Engineer: A binder for this site has to cover exposed hydrocarbon while accommodating the charged and polar groups around it. The target is methylated-DNA--protein-cysteine methyltransferase from Pyrococcus furiosus, and the starting design is a 65-residue minibinder.

Target sequence: MILEVRKFQVKNKAVYIGTLSEDKIFGIIFSIDEPEVIRHRIPTLINFLEKRLNKKLEIKEGNSGFSDVVFKTLIGKISNEEAAEFIEVSYLTKFERKLYIYLVENVKRGEVITYGELAKILNTSSRAVGAAVKRNPYPIIVPCHRVIGRKNPYLYTPKPEYKKFLLEVEGWTS

Starting binder: MEYSYIFQLMIEFLEELAEKNPKAREAAERIIEKAYKHGEKFLSEFYRQVYRLLEKNGIKPPFNF

Backbone model:
Amino acid sequence: MILEVRKFQVKNKAVYIGTLSEDKIFGIIFSIDEPEVIRHRIPTLINFLEKRLNKKLEIKEGNSGFSDVVFKTLIGKISNEEAAEFIEVSYLTKFERKLYIYLVENVKRGEVITYGELAKILNTSSRAVGAAVKRNPYPIIVPCHRVIGRKNPYLYTPKPEYKKFLLEVEGWTS
Amino acid sequence: MEYSYIFQLMIEFLEELAEKNPKAREAAERIIEKAYKHGEKFLSEFYRQVYRLLEKNGIKPPFNF
């Protein structure tokens, strides 16, 4: 599995994008102005994938080019639907696939949906939606940042400034 | 040095963790020592050991947001 990490300039910020991949993207990590954040997210993503795939991964650092796919999605040069062709979904649960596909296809750049609205559509609880959003291994491509709290868009988000930045890049303000 | 940018970032992280967290210092220093001794052969195990160290010290950041 190839680990690629690259730095991009988006507006006035340094965006670090990391991908773990083979012929498709297995997982994405990113940080904004904080290179130290991506450092501890790498081991966390690897552990998540090892549990889902039920095997130890052999990691090689290299240039896959998949960080460019994520970057182009972030800046709106390709659609989320186009980018989703590059992600590996075989290890996802049925519920995760349903939720992530819905977001990719139905919640467009510049739009948002609430946890409650999404829960109604998927015939599930807001808590189940929140948990699946939080464990999304494909941030930016699967637009979990577009799922917001009704009264506070950034409520319960560990890094609300990252979510705010992604939404602002897409032209959405509360 | 034959180490990649990502590997160097991880070493810097472990050095900072050892400096700021006395409970993690000894384990972080051992992981750094193994990484320099074994190089790329240790890379996959290096990330596993870093994860265990983070978990043991209650540092479990999500990989998004």
């Amino acid at each position: 599995m190839i680990l690629e990490v690259r730095k991009f300039q988006v507006k006035n910020k340094a965006v670090y994008i990391g991908t773990l991949s083979e012929d498709k993207i297995f997982g994405i990590i990113f940080s904004i102005d904080e290179p130290e954040v991506i450092r501890h997210r790498i081991p966390t993503l690897i552990n998540f994938l090892e549990k889902r795939l039920n095997k130890k991964l052999e990691i090689k650092e290299g240039n896959s080019g998949f960080s460019d796919v994520v970057f182009k999605t972030l800046i709106g040069k390709i659609s989320n639907e186009e980018a989703a062709e590059f992600i590996e979904v075989s290890y996802l649960t049925k519920f995760e696939r349903k939720l992530y596909i819905y977001l990719v296809e139905n919640v467009k750049r510049g739009e948002v949906i609430t946890y409650g609205e999404l829960a109604k559509i998927l015939n599930t609880s807001s808590r189940a939606v929140g948990a699946a959003v939080k464990r999304n291994p494909y941030p930016i491509i699967v637009p979990c940042h577009r799922v917001i709290g009704r009264k506070n868009p950034y409520l319960y988000t560990p890094k609300p400034e990252y979510k705010k930045f992604l939404l602002e890049v897409e032209g959405w303000t509360s | 040095m034959e180490y990649s940018y990502i590997f160097q970032l991880m070493i810097e992280f472990l050095e900072e963790l050892a400096e700021k967290n006395p409970k993690a210092r000894e384990a972080a220093e051992r992981i750094i020592e193994k990484a320099y001794k074994h190089g790329e052969k240790f890379l996959s195990e290096f990330y596993r050991q870093v994860y265990r160290l983070l978990e043991k010290n209650g540092i479990k950041p999500p990989f998004n947001f």

Analyst: All structures and binding effects here are computed, and only experiments could confirm them. The binder meets the target through its first helix, third helix and C-terminal loop.

Engineer: Is the binder predicted to be weaker or stronger with Ile59Leu?

Analyst: Slightly stronger, so this candidate becomes the reference, the design to beat. Neither side chain at this loop position keeps steady contact with the target. Binder Asn64 gains a hydrogen bond to the backbone of target Lys134, but the contacts offer no direct explanation.

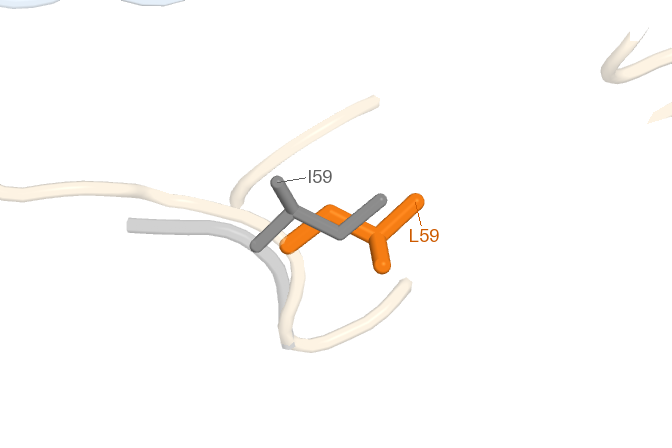
Ile59Leu, with no target residue near enough to draw; close-ups show old side chains in gray, new ones in orange and target residues in blue. These views use one predicted model apiece and draw its polar contacts as dashes; some don't hold up in repeat predictions, and the text doesn't count them.

Engineer: Is predicted binding diminished in the Asn64Trp variant?

Analyst: No, it is about the same, and the reference stands. In the binder's tail, asparagine hydrogen-bonds to target Arg41 and the backbone of Val133 and Lys134. Tryptophan instead lies against target Phe30, Arg41, Pro139 and Leu166 and bonds to the Asn136 backbone. The added packing may simply offset what is lost.

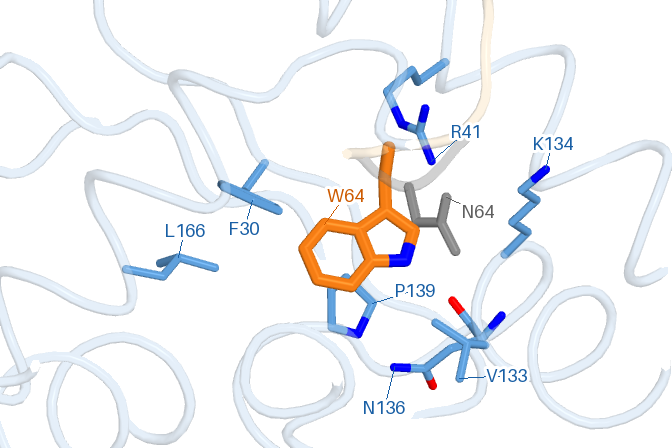
Asn64Trp among target Phe30, Arg41, Val133, Lys134, Asn136, Pro139 and Leu166.

Engineer: Might a candidate with Ser44Leu, Tyr51Leu and Phe65Tyr be expected to bind more poorly?

Analyst: Yes, far poorer binding is expected, and it is set aside. In the reference's third helix, Ser44 hydrogen-bonds to the backbone of target Ile59, while Tyr51 covers target Pro43 and Thr44 and bonds to Asn47. Leucine side chains can make neither bond. Binder Phe65, nestled near target Cys144 and His145, also acquires a hydroxyl. No reliable complex emerges, and the blame cannot be divided.

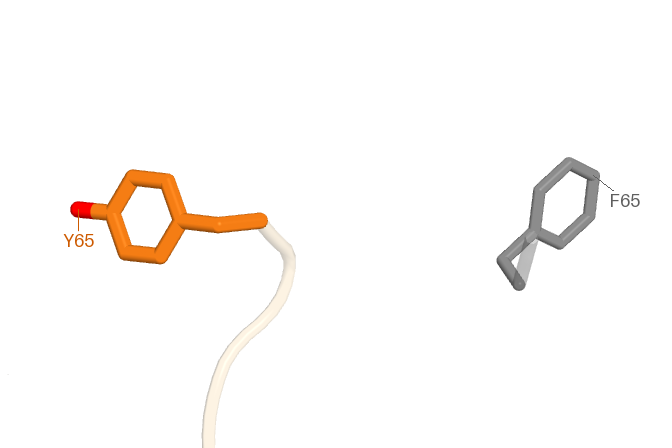
Phe65Tyr, with the old binder laid onto the new pose and no target residue within drawing distance.

Engineer: Do Leu9Met, Phe13Asn and Phe63Pro improve predicted binding, or are they a liability?

Analyst: They improve it slightly, and all three enter the reference. On the first helix, Met9 rests on target Arg39, which leucine only grazes. Binder Asn13 keeps phenylalanine's contacts with target Arg39 and His40 and adds a hydrogen bond to the histidine. In the tail, Pro63 meets target Lys134 and Pro158, leaving phenylalanine's patch around Phe48 and Arg135. Binder Glu16 loses its salt bridge to target Arg39, so the small gain probably reflects a trade.

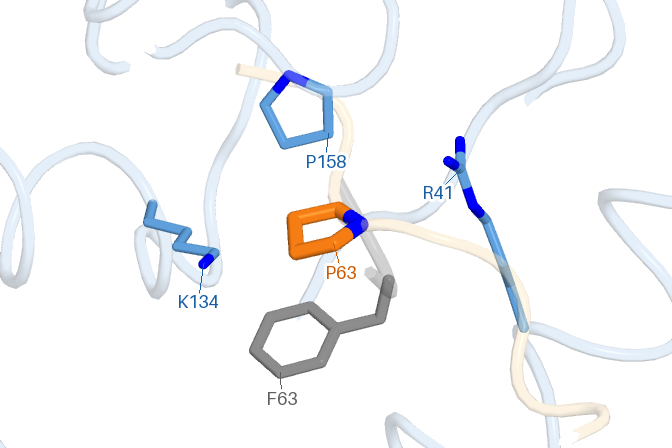
Phe63Pro near target Arg41, Lys134 and Pro158, with the old binder laid onto the new pose.

Engineer: Does Leu43Val reduce the binder's computed affinity?

Analyst: No, it leaves it about as is, and leucine stays. Both side chains on the third helix merely brush target Ile59 and Glu61, so shortening this one presumably sacrifices little.

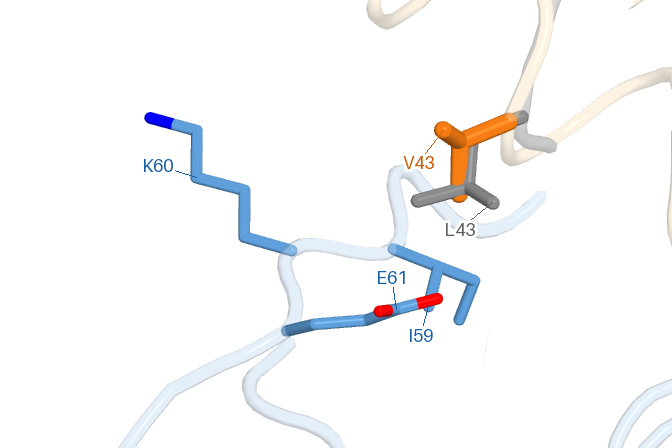
Leu43Val beside target Ile59, Lys60 and Glu61.

Engineer: In the model, does Met10Gln tighten or loosen the complex?

Analyst: It loosens it, so the reference keeps methionine, which reaches from the first helix onto target Arg39 and Pro43. Glutamine still touches Pro43 and hydrogen-bonds to the Arg39 backbone, but binder Tyr47 loses contact with target Leu3 and Ile42. The new bond probably fails to repay the cost of taking an amide out of water and onto a greasy patch.

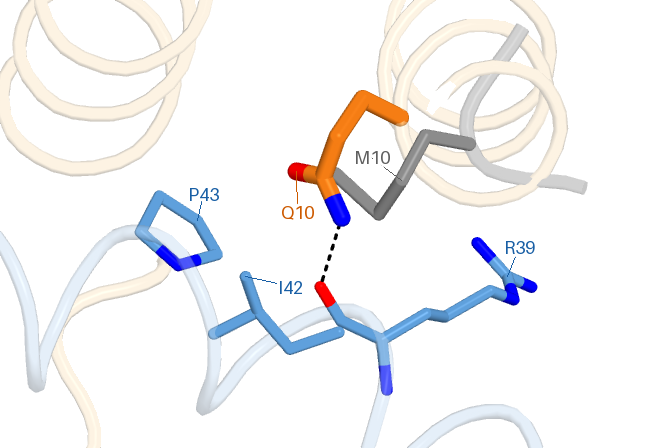
Met10Gln beside target Arg39, Ile42 and Pro43.

Engineer: Weaker or stronger in the prediction: the binder with Tyr5Ser and Tyr51Lys?

Analyst: Much weaker, with no dependable bound arrangement, and neither is kept. Binder Tyr5 only skims target Glu61, whereas Tyr51 spreads across target Pro43, Thr44 and Asn47. Losing that broad ring and its hydrogen bond is the likelier cause, though the pairing leaves this unproven.

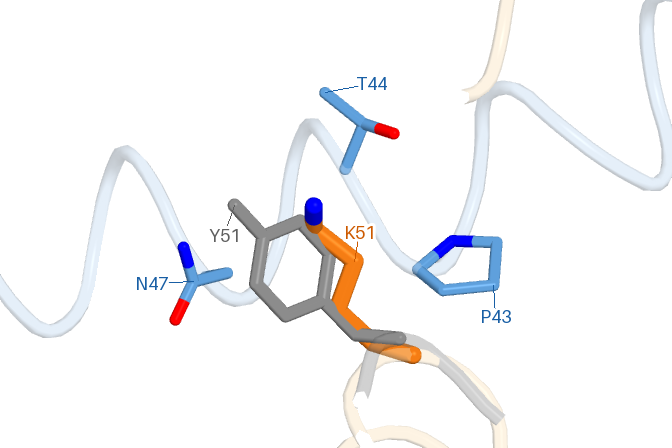
Tyr51Lys with target Pro43, Thr44 and Asn47.

Engineer: Is modelled binding diminished with Met10Gln, Arg48Tyr and Asn64Tyr?

Analyst: Yes, greatly, and the reference stands. Arg48, on the binder's third helix, forms a salt bridge with target Glu50, lies along Lys56 and hydrogen-bonds to the Leu57 backbone. Tyrosine lacks the charge for that bridge. However, Met10Gln is already unfavorable alone, Asn64Tyr alters a partner of target Arg41, and the new pose is too uncertain to interpret.

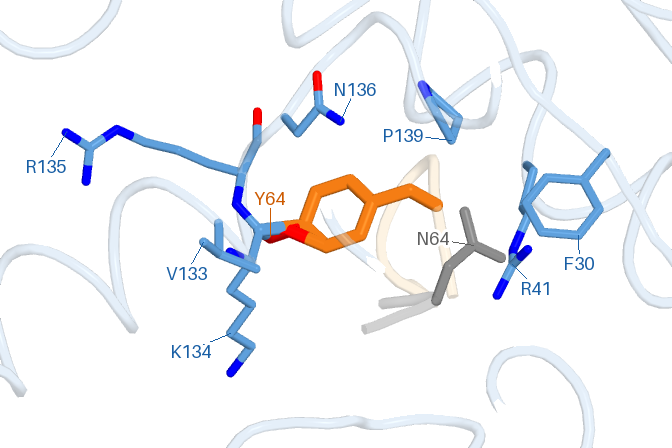
Asn64Tyr amid target residues including Phe30, Arg41, Asn136 and Pro139.

Engineer: Might Tyr5Pro, Tyr47Ile and Pro61Gly together be expected to weaken binding?

Analyst: No; this candidate should bind far better, and it becomes the reference. On the third helix, Ile47 retains tyrosine's contacts with target Ile46 and Ile59 and exchanges Leu3 and Ile42 for Pro43, while binder Met10 picks up target Ile42. Binder Pro5 settles against target Glu61, and binder Glu12 gains a salt bridge to target Arg39. In the loop, glycine gives up proline's packing against target His40 and Arg41. A compact aliphatic side chain may fit the isoleucine-rich patch better, and proline often suits a helix's start, but the credit belongs to the set.

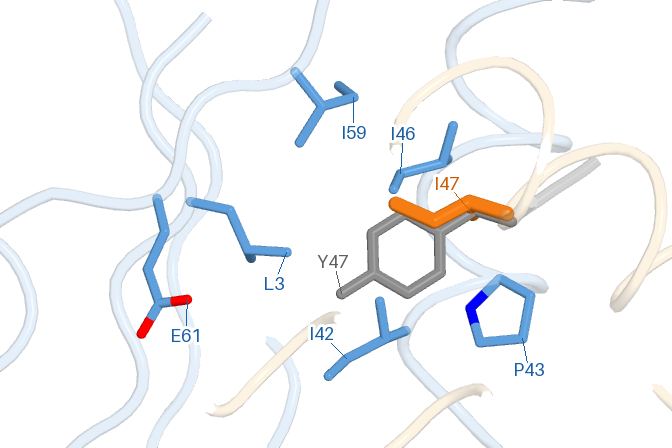
Tyr47Ile among target Leu3, Ile42, Pro43, Ile46, Ile59 and Glu61.

Engineer: Is the combination of Asn13Met, Leu43Tyr and Arg48His a predicted improvement or a liability?

Analyst: A severe liability, and it is dropped. Methionine cannot reproduce Asn13's hydrogen bonding to target Arg39, tyrosine adds bulk near target Ile59, and histidine, short and mostly neutral, is a poor replacement for arginine opposite target Glu50. Any could contribute, as the binder can no longer be placed with confidence.

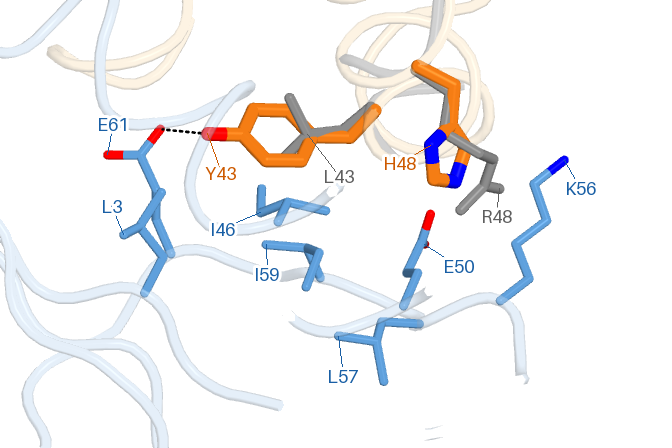
Arg48His and Leu43Tyr with target residues including Glu50, Lys56, Leu57 and Ile59.

Engineer: Does Lys60Ala reduce the expected affinity?

Analyst: No, it stays about level, and the reference is retained. This loop lysine scarcely reaches target Thr44 and alanine makes no lasting contact, suggesting that the position contributes little.

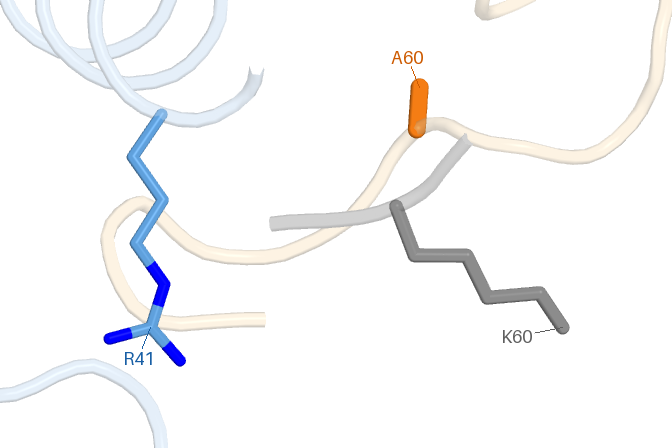
Lys60Ala near target Arg41.

Engineer: Do Asn13His, Pro62Leu and Phe65Gln tighten or loosen the modelled complex?

Analyst: Neither appreciably, so none is carried forward. Binder His13 touches target Arg39 and shifts the hydrogen bonding to His40. Leucine reaches target Phe48 and Arg135, whereas proline makes only glancing contacts. Gln65 leaves phenylalanine's site by target Cys144 and His145 for hydrogen bonds with Arg41 and Lys134. The tail seems to have alternative, comparable ways of lying on the target.

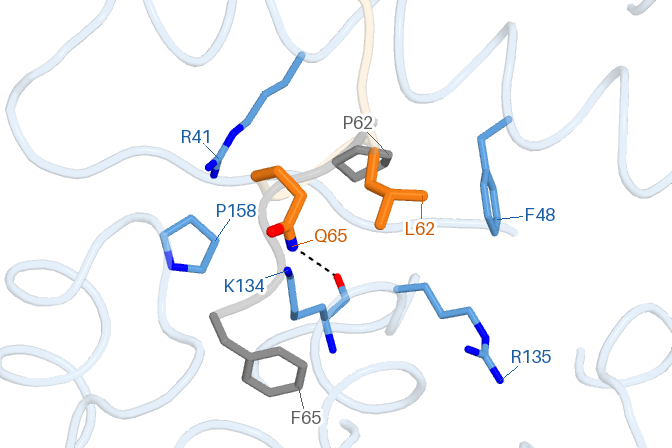
Phe65Gln and Pro62Leu near target Arg41, Phe48, Lys134, Arg135 and Pro158, with the old binder laid onto the new pose.

Engineer: Is predicted binding weaker or stronger with Met10Gln, Ile47Met and Arg48Tyr?

Analyst: Far weaker, with no trustworthy pose, so the reference holds. The substitutions replace methionine against target Ile42 and Pro43, isoleucine against Pro43, Ile46 and Ile59, and arginine against Glu50. Disturbing both the hydrophobic patch and its neighboring salt bridge plausibly explains the loss.

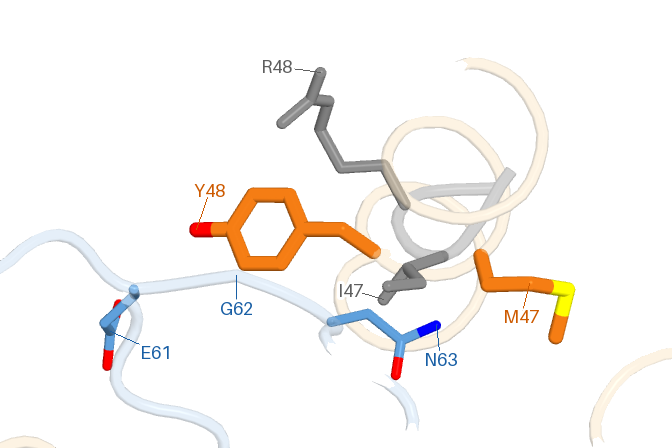
Arg48Tyr and Ile47Met near target Glu61, Gly62 and Asn63, with the old binder laid onto the new pose.

Engineer: Do Leu54Met and Pro62Gly improve computed binding, or are they a liability?

Analyst: They improve it slightly, giving a new reference. On the third helix, leucine only grazes target Pro43, while methionine leans on target His40, which binder Leu59 now reaches too. Gly62, like proline, hardly meets target Arg41. Better coverage of the histidine may explain the gain, though neither substitution is tested alone.

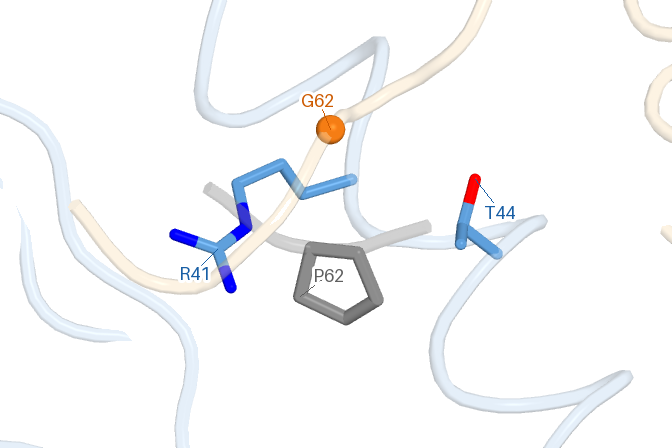
Pro62Gly near target Arg41 and Thr44.

Engineer: Which design comes out best overall?

Analyst: That last candidate, which has a confidently modelled interface and is predicted to bind far better than the start. It carries Tyr5Pro, Leu9Met, Phe13Asn, Tyr47Ile, Leu54Met, Ile59Leu, Pro61Gly, Pro62Gly and Phe63Pro.

Final binder: MEYSPIFQMMIENLEELAEKNPKAREAAERIIEKAYKHGEKFLSEFIRQVYRLMEKNGLKGGPNF

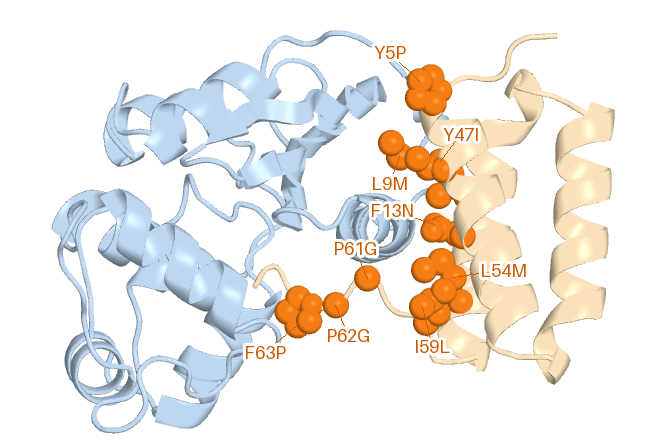
The final complex, with the target pale blue, the binder pale orange and side chains that differ from the start as orange spheres.

Engineer: What does this target want from a binder?

Analyst: The predictions favor a nonpolar center, with binder Met10 and Ile47 covering target Ile42, Pro43, Ile46 and Ile59. Beside it, they favor a long, positive side chain at binder position 48 for target Glu50, and a hydrogen-bonding aromatic at 51 for target Pro43 and Asn47. Every candidate replacing either fares far worse, though always alongside other substitutions.

Around that center, the favored binder offers acidic or polar residues at 12, 13 and 16 to target Arg39 and His40, nonpolar ones at 54 and 59 to that histidine, and Ser44 to the target backbone. Binder position 43 tolerates valine, and the tail accepts varied side chains. The changes to avoid are a polar amide at 10 and, less certainly, losing the charge at 48 or the ring at 51.